# Design review: a minibinder for gamma-glutamylcyclotransferase

The starting design was an 81-residue minibinder modelled against gamma-glutamylcyclotransferase from Hyphomonadaceae. All structures and binding outcomes here were computed, not measured.

Target sequence: MAREPPDQERLQHRRAPRYDPPFGGREMIAPPVSAGDHFVFYGLLKQGMPGGPKGVDLERHGEFLGPCRFKGAMFDMGSYPGVLRKEGICHGMLYRLDHPRIARKLDAFEGVRTDAPVKALYRREKVSILDDFGRPCTKAWAYVYNRPVAGRPMVRSGFWSAGRKSAARTA

Starting binder sequence: DDEDREAEAIEYLKLFALLLRRRFRKAMRRGDPRDGLEEFEEIRFRAFQYFRRNGSPEQEKLARSFERDFERYRRELRALL

The binder's first helix lay across the target's strands. At one end, binder Glu8 formed a salt bridge with target Arg69, and Glu11 rested on the target's loop residue Phe159. In the middle, binder Tyr12, Leu15, Phe16 and Leu19 covered a patch around target Pro67. Farther along, binder Arg22, Arg23 and Lys26 met the target's acidic Glu59 and Glu63. The second helix added contacts through Arg46 and Tyr50.

Each candidate carried one mutation and was compared with the baseline, the best design up to that point.

## 1. Phe16 to Tyr

Judged against the baseline, the Tyr16 variant's predicted hold on the target was far looser. Phe16 had packed on target Pro67, and with tyrosine no reliable binding pose emerged. The added hydroxyl may have lacked room or a hydrogen-bond partner in this nonpolar contact.

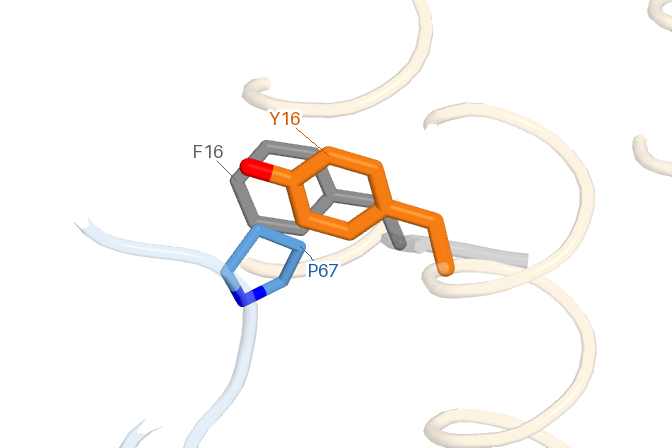
Phe16 to Tyr beside target Pro67, with the old side chain gray, the new one orange and target residues blue. Only one of the repeated predictions is pictured each time, with dashes for its possible hydrogen bonds; only those that persist from model to model count as bonds in the text.

## 2. Arg23 to Thr

Arg23 to Thr was evaluated for its effect on binding, and the prediction was unfavorable. Arginine had formed a salt bridge with target Glu63 and a hydrogen bond to the backbone of target Phe64. Threonine, short and uncharged, made no lasting contact. The binder also lost the Lys26 hydrogen bond to the target Glu59 backbone and the Arg46 salt bridge to target Asp132.

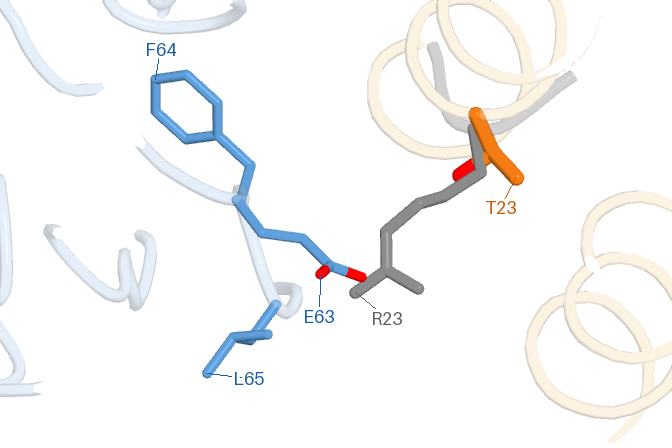
Arg23 to Thr with target Glu63, Phe64 and Leu65.

## 3. Lys26 to His

The His26 form of the binder was predicted to grip the target much less tightly. Lysine had paired with target Glu63 and hydrogen-bonded to the backbone of target Glu59 and Gly62. Histidine, shorter and mostly neutral, probably could not replace those interactions, and the candidate had no dependable pose.

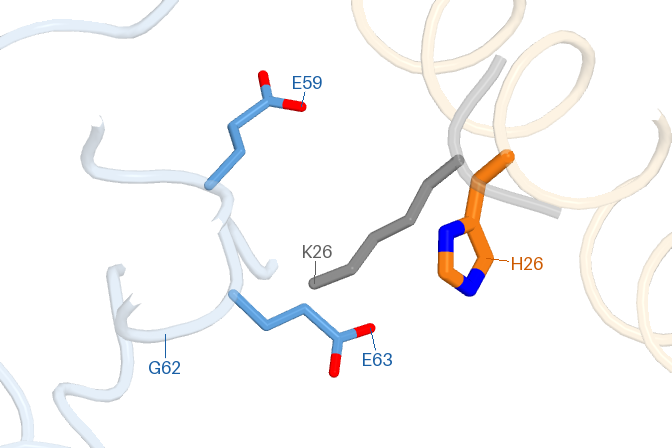
Lys26 to His with target Glu59, Gly62 and Glu63.

## 4. Glu11 to Asp

Following Glu11 to Asp, predicted binding was reduced. Aspartate kept the charge but, one carbon shorter, no longer rested on target Phe159. Binder Tyr12 lost that ring too, and the Arg46 salt bridge to target Asp132 disappeared. Reach appeared to matter here.

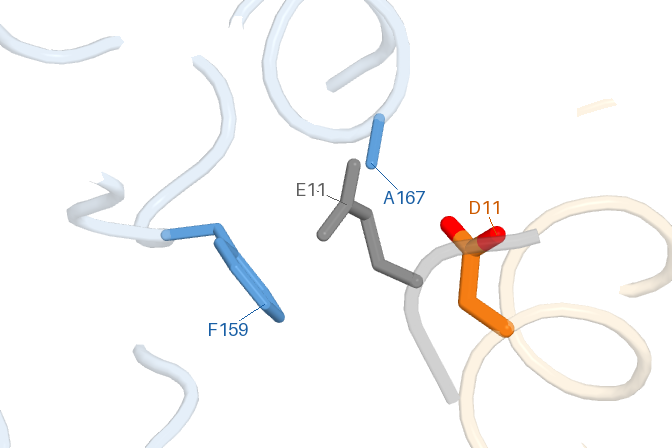
Glu11 to Asp with target Phe159 and Ala167.

## 5. Glu8 to Asp

Against the baseline, the Asp8 variant's modelled hold was far looser. Glu8 had formed a salt bridge with Arg69 on a target strand. The shorter acid could not be placed on the target with confidence, perhaps because its carboxylate fell short of the arginine.

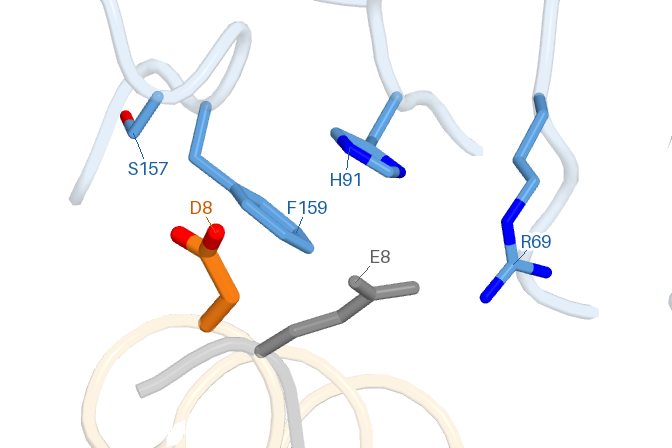
Glu8 to Asp, laid onto the earlier design's pose, with target Arg69, His91 and Phe159.

## 6. Glu11 to Gln

For Glu11 to Gln, the computed effect on binding was unfavorable. Glutamine still packed on target Phe159, but binder Tyr12 slipped off that ring, Tyr50 lost its hydrogen bond to target Arg69, and Arg46 lost target Asp132. Since the length was preserved, the negative charge probably mattered too, although Glu11 had no salt bridge to the target.

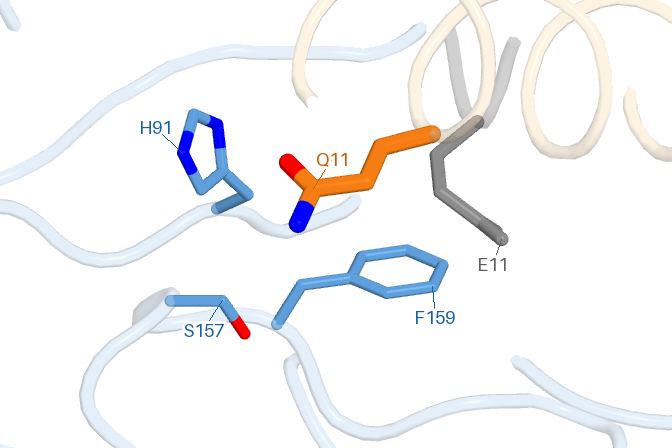
Glu11 to Gln with target His91, Ser157 and Phe159.

## 7. Arg22 to Ile

The Ile22 form was predicted to grip the target more tightly. Arginine had lain against target Gln47 and formed a salt bridge with target Glu59. Isoleucine packed on Glu59 and the aromatic Phe64, while binder Arg25 took over the salt bridge and binder Arg29 came near target Arg60.

Binder Tyr12 and Lys26 gave up their hydrogen bonds to the target backbone. The gain plausibly came from adding nonpolar packing while Glu59 kept a charged partner. This candidate became the baseline.

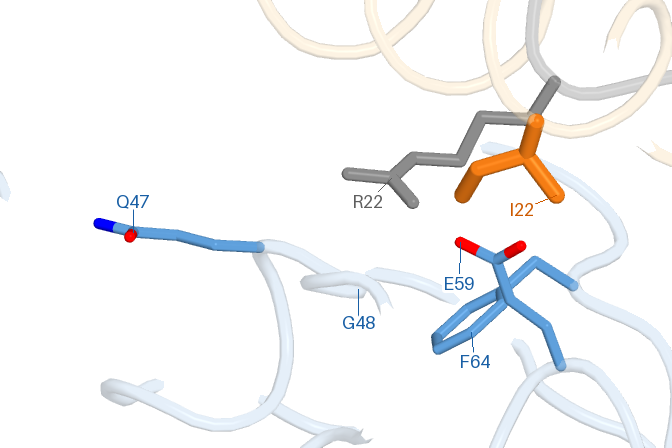
Arg22 to Ile with target Gln47, Glu59 and Phe64.

## 8. Lys26 to Arg

After Lys26 to Arg, modelled binding was reduced. Arginine kept lysine's salt bridge with target Glu63 and added packing against it, so the contacts did not explain the decline. Positive charge alone was evidently not enough.

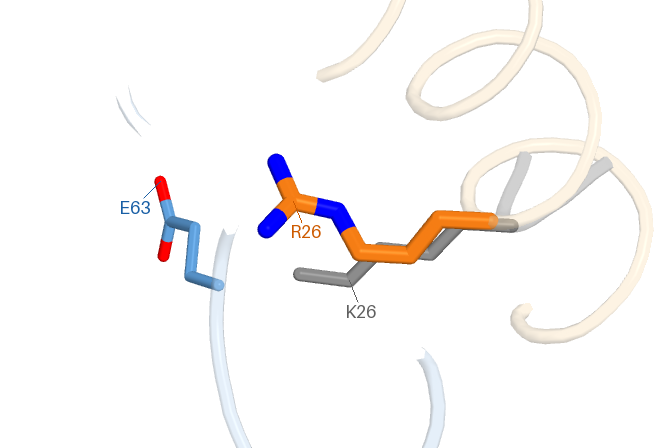
Lys26 to Arg with target Glu63.

## 9. Arg23 to Met

Compared with the baseline, the Met23 variant's expected hold was far looser, and no credible pose was found. Methionine is long, but can neither pair with target Glu63 nor donate a hydrogen bond to the target Phe64 backbone, as arginine had. Together with the threonine result, this suggested a need for a positively charged donor.

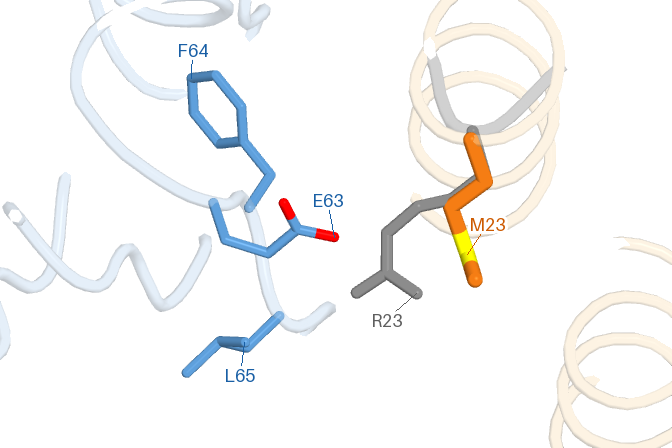
Arg23 to Met, laid onto the earlier design's pose, with target Glu63, Phe64 and Leu65.

## 10. Leu18 to Thr

Leu18 to Thr was assessed for binding, and the prediction was favorable. Both residues packed on Gln47 in a target helix, so the contacts offered no clear reason. A smaller, more polar side chain may simply have suited that polar neighbor. Thr18 joined Ile22 in the baseline.

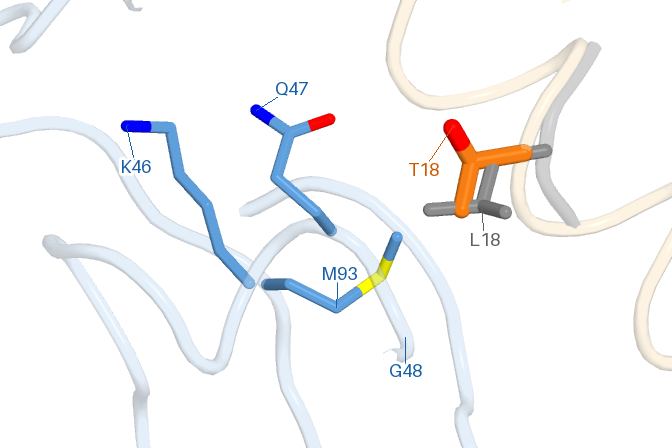
Leu18 to Thr with target Lys46, Gln47, Gly48 and Met93.

## 11. Arg29 to Gly

The Gly29 form was predicted to grip much less tightly. Arginine had packed on target Arg60 despite their like charges, whereas glycine made no steady contact. New contacts from binder Leu19 to target Gly66 and from binder Arg46 to the target Pro67 backbone did not compensate. The cost may have come from lost packing, from glycine's tendency to destabilize helices, or both.

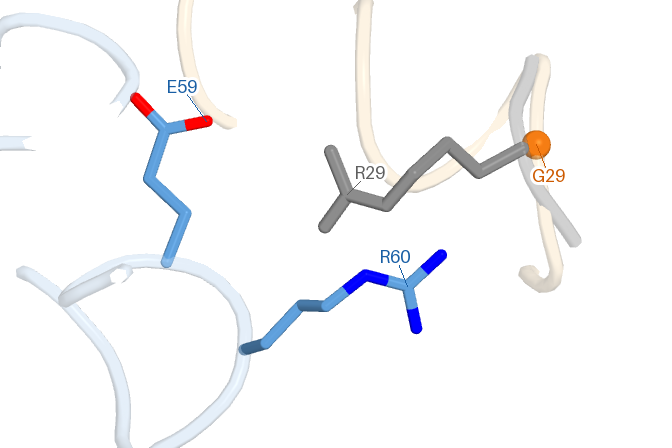
Arg29 to Gly with target Glu59 and Arg60.

## 12. Leu15 to Trp

Following Leu15 to Trp, computed binding was sharply reduced. Leucine had nestled among target Lys46, Pro67 and Met93, in the middle of the interface. Tryptophan was probably too bulky for that space, and the binder found no convincing pose.

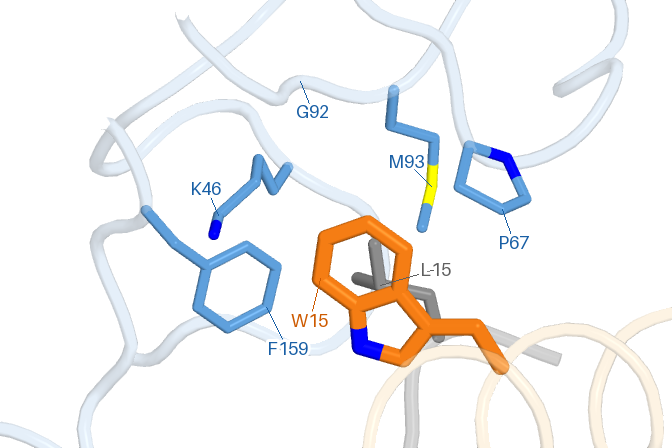
Leu15 to Trp with target Lys46, Pro67 and Met93.

## 13. Glu11 to Arg

Judged against the baseline, the Arg11 variant's predicted hold was far looser. Where glutamate had rested on target Phe159, arginine brought a longer chain of opposite charge, and no trustworthy pose remained. This fitted a preference for an acid of glutamate's length.

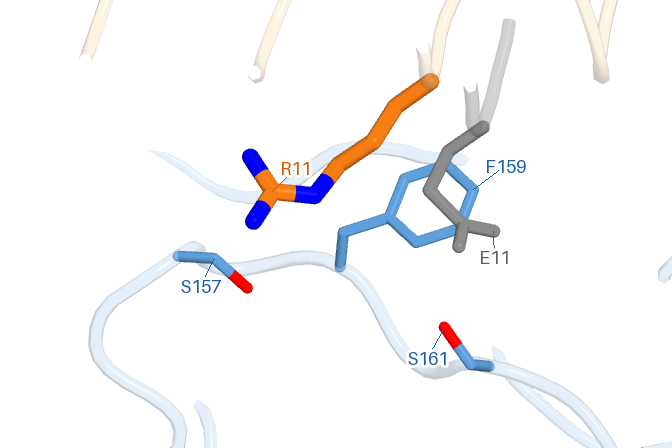
Glu11 to Arg with target Ser157, Phe159 and Ser161.

## 14. Arg23 to Lys

The computed verdict on Arg23 to Lys was favorable for binding. Lysine kept the salt bridge with target Glu63 and the hydrogen bond to the target Phe64 backbone, though not arginine's packing on Glu63. It preserved the chemistry that threonine and methionine lacked, but why it surpassed arginine was unclear. Lys23 was carried into the baseline.

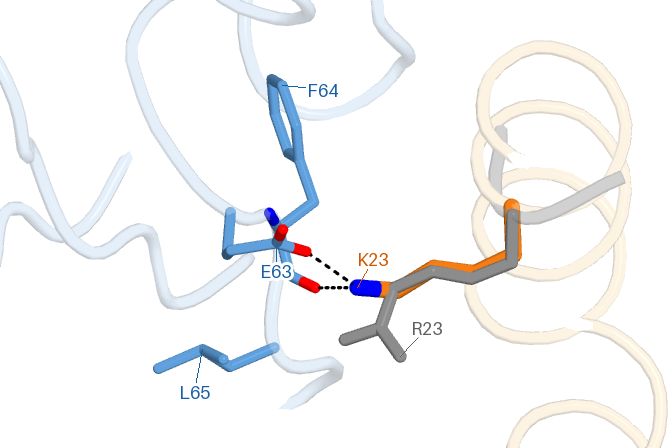
Arg23 to Lys with target Glu63, Phe64 and Leu65.

## 15. Glu11 to Leu

The Leu11 form was expected to grip the target much less tightly. Leucine kept the contact with target Phe159 and added target His91. Binder Tyr12, Leu19 and Ile22 also gained packing, on target Arg69, Met93 and Gly48 respectively. These extra contacts did not account for the outcome, but the missing negative charge might, as with glutamine and arginine.

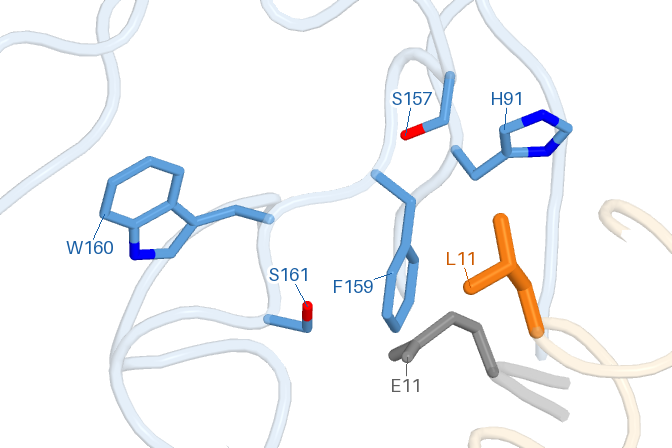
Glu11 to Leu with target His91, Phe159 and Trp160.

## The final design

The best design was candidate 14, combining Leu18 to Thr, Arg22 to Ile and Arg23 to Lys. It had a confidently modelled interface and far better predicted binding than the start.

Final binder sequence: DDEDREAEAIEYLKLFATLLRIKFRKAMRRGDPRDGLEEFEEIRFRAFQYFRRNGSPEQEKLARSFERDFERYRRELRALL

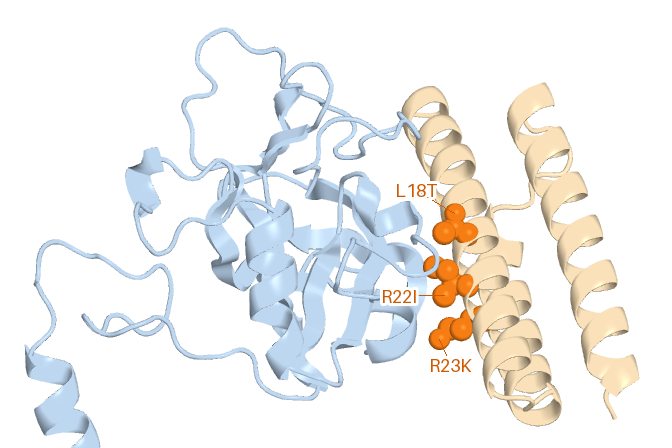
The final complex, with the target pale blue, the binder pale orange and the side chains that differ from the start as orange spheres.

## What this target wants from a binder

The predictions favored one helix with an acidic end, a largely nonpolar middle and a basic end. At the acidic end, they preferred full-length glutamates: binder Glu8 facing target Arg69, and Glu11 against target Phe159.

In the middle, they favored binder Leu15 and Phe16 on target Pro67, a small polar Thr18 beside target Gln47, and a nonpolar Ile22 on target Phe64. Binder Tyr12, hydrogen-bonded to target His91, and Leu19, lying along target Phe64 to Gly66, also carried the interface but were never varied.

At the basic end, lysine was preferred over arginine at both 23 and 26, facing target Glu63. Binder Arg25, also untested, paired with target Glu59, and Arg29 was worth keeping despite its nearness to target Arg60.

The predictions argued against shortening either glutamate, neutralizing or reversing the charge at 11, enlarging 15 or 16, removing the positive charge at 23 or 26, and placing glycine at 29. Extra contacts alone were no guarantee of better predicted binding.